Client: The target is the YbjN domain-containing protein from Cyanobacteriota.

Target sequence: MAISFVNHAQELTYNRTLDYLKSSMFKDSMHVLEDEPKFNLLYKETTLIEVEVLPWEIHPWEDSEVAIVRASSHITVGSTVDADLIQFLLSENRKMRFGAFQLDEAGQILFVHSILGGENMDLLELESCLLSVAAIATRYDDIITATSPYSA

Starting minibinder: MLTEWQREVVERTYKVFIEDPEFKNVSEEEYIKVMKELIENEGISIYHLRGARRLAKRRLLNQ

Predicted structure:
């Protein structure tokens, strides 16, 4: 029923992210999960973005509480991701100023970008993060489909 | 089974789906049925929304 935050930084970051989203372009296209610090956003009626607010410890011996906002979007559709595609996307990571392509536990490809949260979280940076995740996921899904169309 | 929010997402993508002239006469009911089949029966994750819609287009053209 309620979110169990690990620390104050996570809770502060979550509330600031929620407040931003409620007044953003996503206000009518977001799903707030009841018991996880997570949002699902529908971008332009085409693309889902998963947003998580995570605690993050910079140094194991340091008292500082830190949290991040992590945005991700899926690239591939249900097919086996082969080594050529993985190598291509790993090479394309060099072009990314922020964020990277990653494999999830199921072997599917995401594009992921995280920003620092906290009291000084920049809302323009948050917006840019969400939009770039959506744009990059869309662009590379189009590229992958054009060069290696899903054969059904 | 689609959750309430997943069904709302699928319904909202219909507006973009019918912007393609080849599909403008496909009813919302028919579109949702195909998307539901892809997601529920064929294991396509709703988080792969663009891909699911692309597969729906292929299926509807083959009917």
């Amino acid at each position: 029923m309620a979110i169990s935050f690990v620390n104050h930084a996570q809770e502060l970051t979550y509330n600031r992210t929620l407040d931003y989203l409620k007044s953003s372009m996503f206000k009518d296209s977001m799903h707030v999960l009841e018991d996880e610090p997570k949002f699902n956003l529908l971008y332009k009626e085409t693309t889902l973005i998963e947003v998580e607010v995570l605690p993050w410890e910079i140094h194991p011996w340091e008292d500082s509480e830190v949290a991040i906002v992590r945005a991700s979007s899926h690239i591939t559709v249900g097919s086996t991701v082969d080594a050529d595609l993985i190598q291509f996307l790993l090479s394309e990571n060099r072009k990314m100023r922020f964020g990277a392509f990653q494999l999830d536990e199921a072997g599917q490809i995401l594009f992921v970008h995280s920003i620092l949260g906290g009291e000084n979280m920049d809302l323009l940076e948050l917006e840019s993060c969400l939009l770039s995740v959506a744009a990059i996921a869309t662009r590379y899904d189009d590229i992958i489909t054009a060069t290696s169309p899903y054969s059904a | 089974m689609l959750t309430e929010w997943q069904r709302e997402v699928v319904e909202r993508t219909y507006k973009v789906f019918i912007e393609d002239p080849e599909f403008k006469n496909v009813s919302e009911e028919e579109y949702i049925k195909v998307m539901k089949e892809l997601i529920e029966n064929e294991g396509i994750s709703i988080y792969h929304l663009r891909g699911a819609r692309r597969l729906a287009k292929r299926r509807l053209l083959n009917q």

Consultant: Every structure and outcome here is a computed prediction, not a laboratory measurement.

Client: The first step makes the binder replacements W5N+R12S+H48Q. What happens?

Consultant: W5 rests on target H31, N40 and L48. R12 forms a salt bridge with target E45, and R12 and H48 hydrogen-bond to the target backbone at D28 and T76, respectively. Predicted affinity falls sharply, and no reliable binding arrangement emerges. Disturbing three contact points together is probably too much.

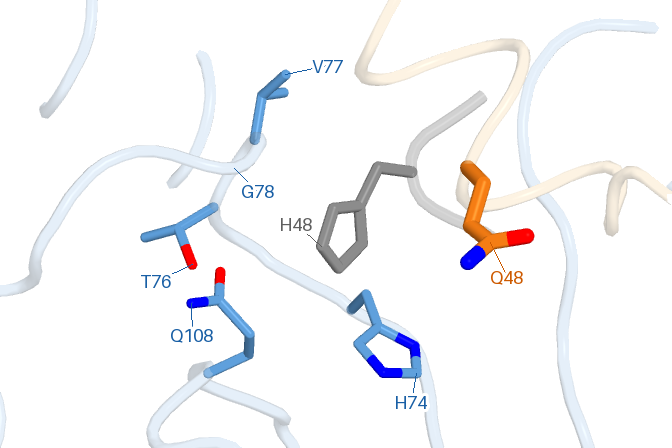
H48Q laid onto the earlier pose, with the old side chain gray, the new one orange, and target residues including H74, T76 and V77 blue. The close-ups each come from a single predicted structure, whose polar contacts are dashed; the text counts only contacts that most of the models share.

Client: What about I46V+R50I+R54Y?

Consultant: I46 grazes target L48. In the binder's third helix, R50 pairs with target D141 and D142, and R54 with D141. The variant is predicted to bind worse, and its placement is uncertain. Neutral side chains cannot form those salt bridges, which may explain the loss.

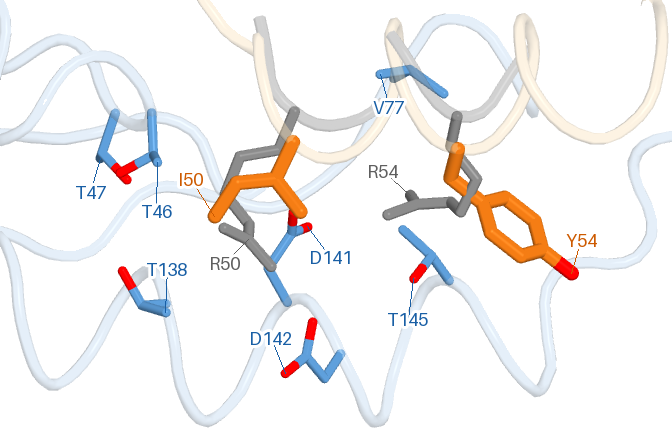
R50I+R54Y near target T138, D141, D142 and T145.

Client: And R12Y+V16Y+H48Q?

Consultant: R12 and V16, in the first helix, both meet target E45, while H48 lies against target H74 and V77. This comes out far behind in the prediction, with no dependable contacts to inspect. The tyrosines remove a positive charge and may crowd the target loop around E45.

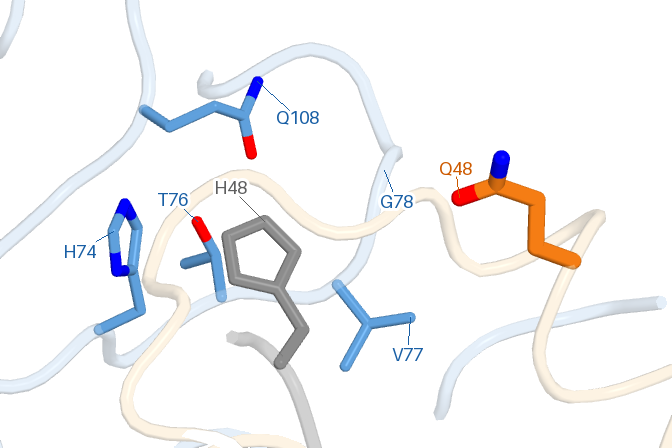
H48Q overlaid on the earlier pose beside target H74, T76, V77 and Q108.

Client: How does R12Y+R50L+R53H fare?

Consultant: R12 and R50 pair with separate acidic sites on the target, whereas R53 only brushes target T46. Predicted affinity drops steeply, leaving the pose unresolved. Removing three arginines plausibly weakens attraction to this acidic surface.

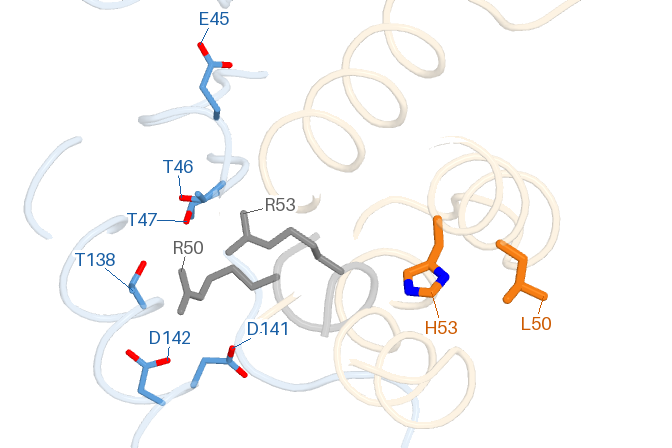
R50L+R53H on the earlier pose, with target T46, D141 and D142.

Client: What does V16L+H48F do?

Consultant: V16 touches target E45 and T46, and H48, in a binder loop, bonds to the backbone of target T76. The design is predicted to bind worse and has no clear pose. Phenylalanine keeps a ring but lacks histidine's hydrogen-bonding nitrogens, although the larger leucine could also contribute.

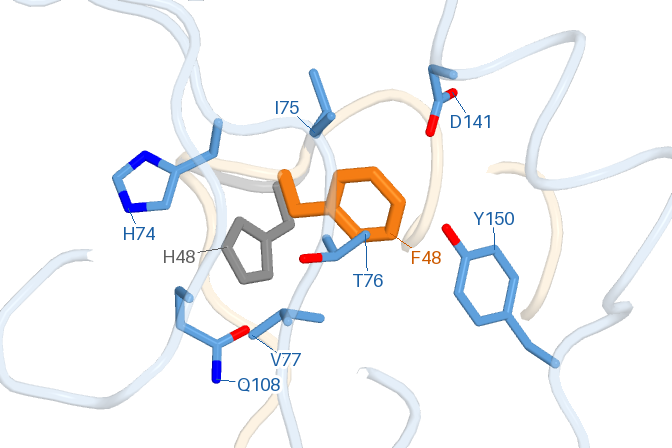
H48F beside target H74, T76 and V77.

Client: Suppose the step is V16K+H48Y+R50W?

Consultant: The original residues meet the target at E45, T76 and D141, respectively. Predicted affinity falls a long way, and the binder cannot be placed reliably. Tryptophan gives up R50's salt bridges, and two bulky rings may be hard to accommodate.

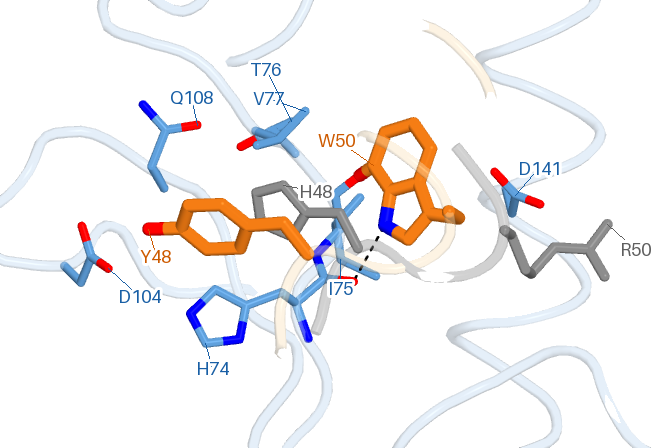
R50W+H48Y with target H74, T76, V77 and D141.

Client: How about I44K+R53H+R58M?

Consultant: I44 sits against target V77. R53 skims target T46, and R58 the target's tail, Y150 to A152. The variant comes out behind in the prediction, without a trustworthy pose. Putting a charge into the nonpolar contact with target V77 is one possible cause.

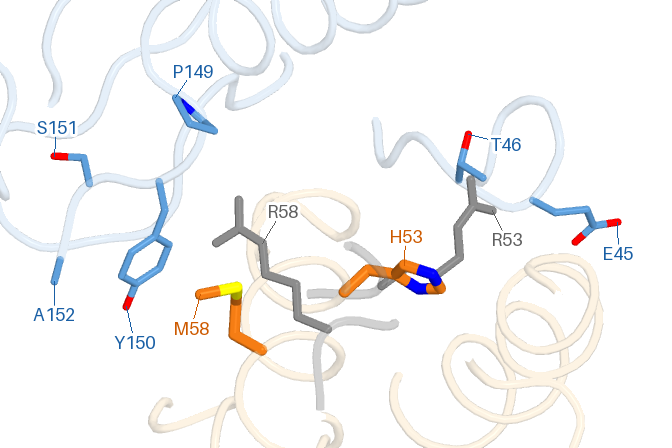
R58M+R53H near target T46, Y150, S151 and A152.

Client: What follows from W5S+T13D?

Consultant: W5 covers the target strand residues H31, N40 and L48, while T13 hardly reaches target E45. Binding is predicted to be much worse, and the arrangement is unclear. Serine probably cannot replace tryptophan's broad surface, and aspartate may repel target E45.

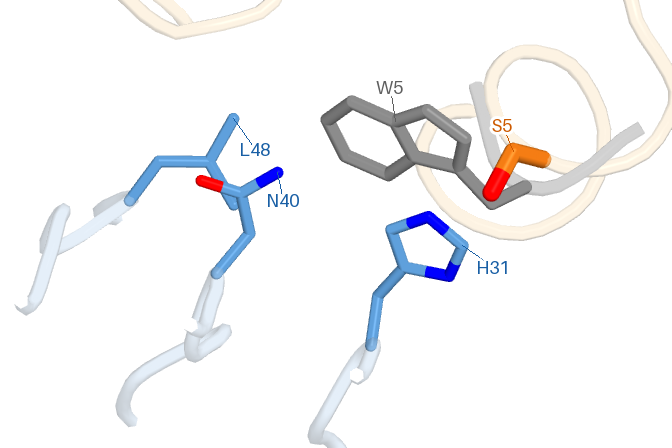
W5S superimposed on the earlier pose at target H31, N40 and L48.

Client: And W5Q+H48Y+R58Y?

Consultant: W5 occupies that same strand patch, H48 adjoins target H74 and T76, and R58 lightly touches the target's tail. This finishes far behind in the prediction, with no settled pose. Losing tryptophan is again a suspect, though either tyrosine might add to the cost.

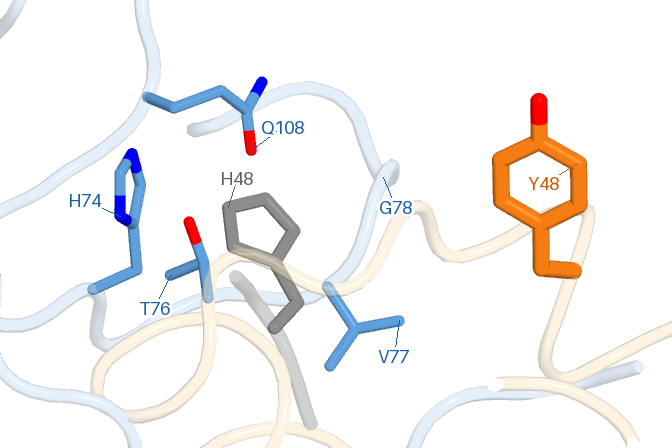
H48Y on the earlier pose, near target H74, T76 and Q108.

Client: What happens with R12Y+L55F?

Consultant: Besides its bonds to target D28 and E45, R12 lies along target S29 and L42. L55 makes only glancing contact with target V77 and A152. Predicted affinity falls heavily, and the new contacts are uncertain. Every variant containing R12Y has fared poorly, suggesting that arginine's reach and charge matter, but none isolates that replacement.

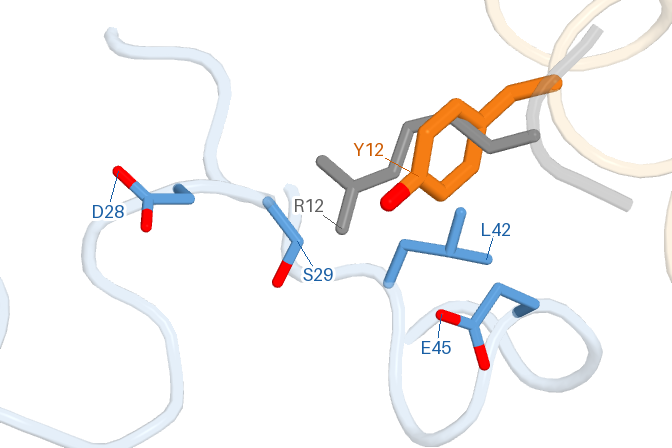
R12Y among target D28, S29, L42 and E45.

Client: How does R53E+L55R compare?

Consultant: Both original residues are peripheral, R53 near target T46 and L55 near target V77 and A152. The variant is predicted to bind far worse and lacks a reliable pose. Such faint contacts do not explain this. Glutamate might be repelled by the acidic target, or the binder's own helix might be disturbed.

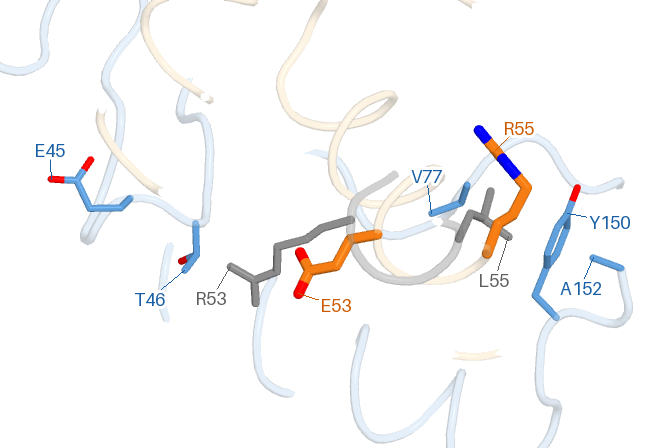
L55R+R53E laid onto the earlier pose, with target E45, T46, V77 and A152.

Client: What about Y47L+R53Y+L55K?

Consultant: Y47, in the binder loop, hydrogen-bonds to target N40 and touches target L48, E50 and H74, while R53 and L55 sit at the margins. Predicted affinity drops greatly, so the starting design remains the current lead. With no clear pose, I can only infer that leucine suits this partly polar patch poorly, or that a positive charge at binder position 55 is costly.

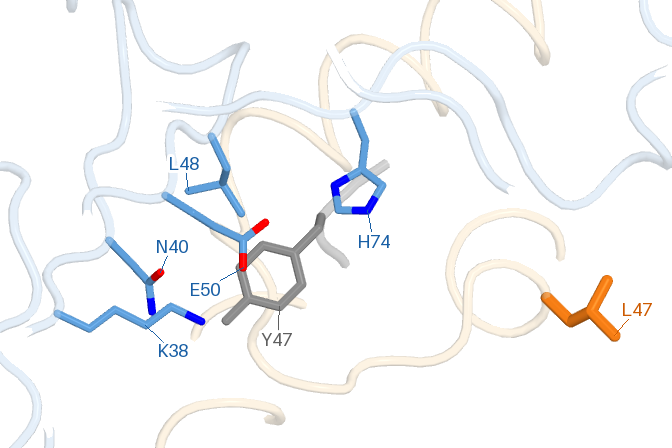
Y47L overlaid on the earlier pose by target N40, L48, E50 and H74.

Client: And T13N+Y47H+L55I?

Consultant: T13 just reaches target E45, Y47 bonds to target N40, and L55 brushes target V77 and A152. Predicted affinity rises, making this the current lead. N13 now hydrogen-bonds to the backbone of target E45, and I55 meets target Y150. H47 keeps only the contact with target H74, while W5 trades target L48 for S29, M30 and L42. The added backbone bond may help, but no single replacement can take the credit.

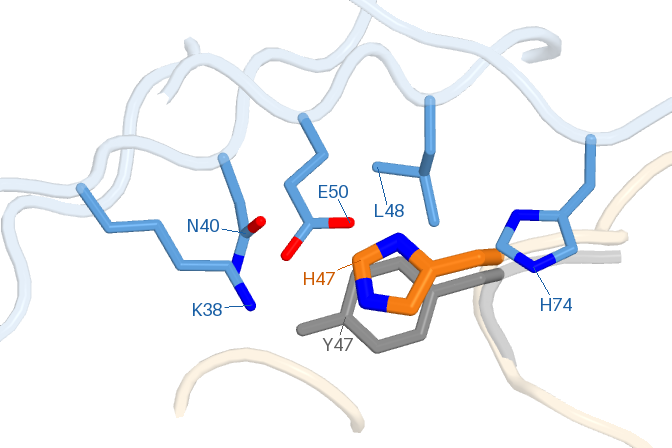
Y47H with target N40, L48, E50 and H74.

Client: From that lead, what does R50L+G51I+R53N do?

Consultant: Here R50 has a salt bridge to target D141 and hydrogen bonds to target T47 and the A137 backbone. G51 and R53 scarcely touch target V77 and T46, respectively. The variant comes out far behind in the prediction, its pose unresolved, so the lead stands. Leucine cannot supply those polar bonds, and isoleucine may not fit where glycine sits.

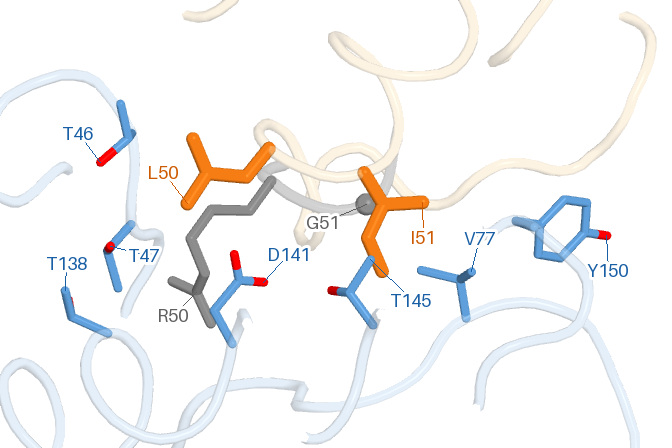
R50L+G51I near target T47, V77, T138 and D141.

Client: How does Q6E+N25G+A52L turn out?

Consultant: None of the three original residues touches the target consistently. The design is predicted to bind better and becomes the current lead. The new residues make no steady contact either, but H47 shifts from target H74 to N40, and binder L49 gains target L48. The contacts offer no direct explanation; an effect on the binder's own shape is possible.

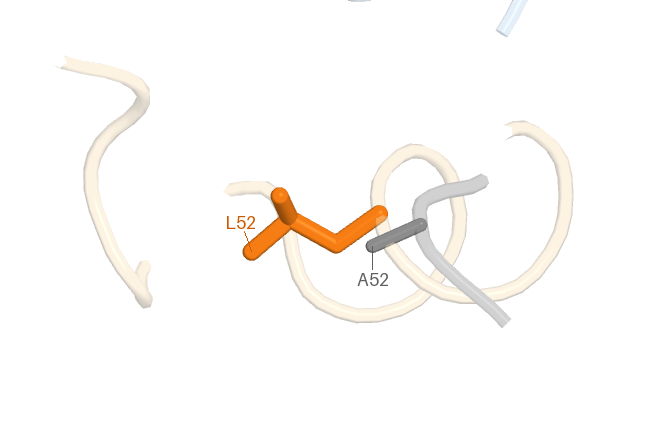
A52L, with no target residue close enough to be drawn.

Client: What about adding K36E+H48S?

Consultant: K36, in the second helix, has no stable target contact. H48 leans on target H74 and V77 and bonds to the T76 backbone. This comes out ahead in the prediction, and both replacements are kept. S48 preserves the T76 bond and V77 contact while adding a hydrogen bond to target H74. H47 regains target H74, and W5 returns to target L48, leaving S29, M30 and L42.

A small hydroxyl side chain may fit here better than glutamine, phenylalanine or tyrosine, although each comes with other replacements. E36 makes no steady contact, but its charge could still contribute.

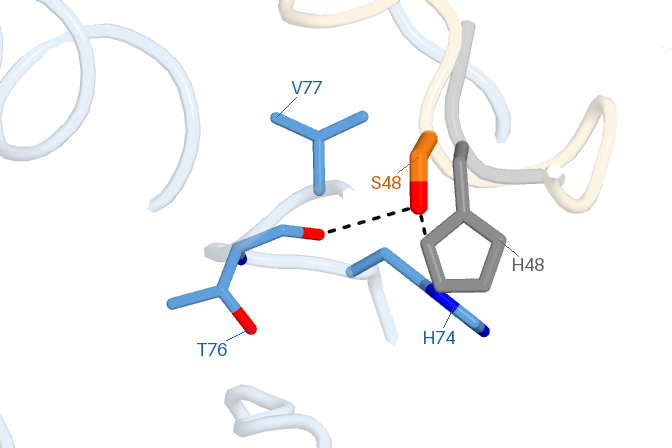
H48S beside target H74, T76 and V77.

Client: Which design is best overall?

Consultant: The current lead, carrying Q6E+T13N+N25G+K36E+Y47H+H48S+A52L+L55I. It is predicted to bind far better than the start, with a confidently modelled interface.

Final sequence: MLTEWEREVVERNYKVFIEDPEFKGVSEEEYIKVMEELIENEGISIHSLRGLRRIAKRRLLNQ

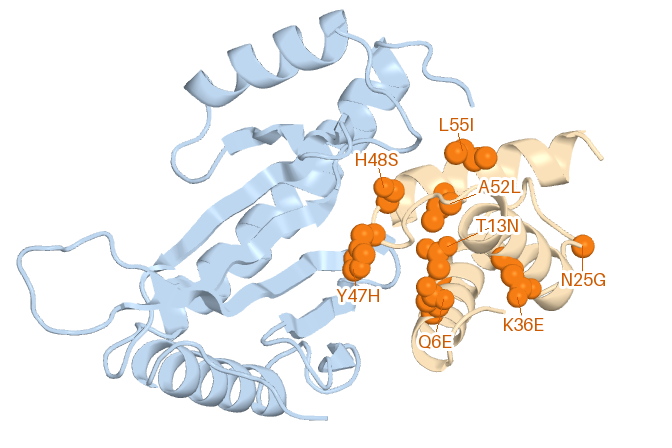
The final complex, with the target pale blue, the binder pale orange and side chains that differ from the start as orange spheres.

Client: So what does this target want from a binder?

Consultant: The replacements all come in groups, so individual preferences are inferences. In the binder's first helix, the predictions favor a broad aromatic W5 over target H31, N40 and L48, with compact nonpolar V9 and V16 on target L48 and T46, respectively. They also favor R12 and N13, whose hydrogen bonds reach the target backbone at D28 and E45.

In the binder loop, they favor a polar ring, H47, against target N40, E50 and H74, and a small hydrogen-bonding S48 at target H74 and T76. Aliphatic I46 and L49 cover target L48, and I55 covers target V77. R50 and R54 face target D141, with R54 forming the salt bridge in the final design.

The predictions argue against small or polar substitutes for binder W5, removing arginine at 12, 50 or 54, enlarging 16, 48 or 51, and putting a positive charge at 44 or 55.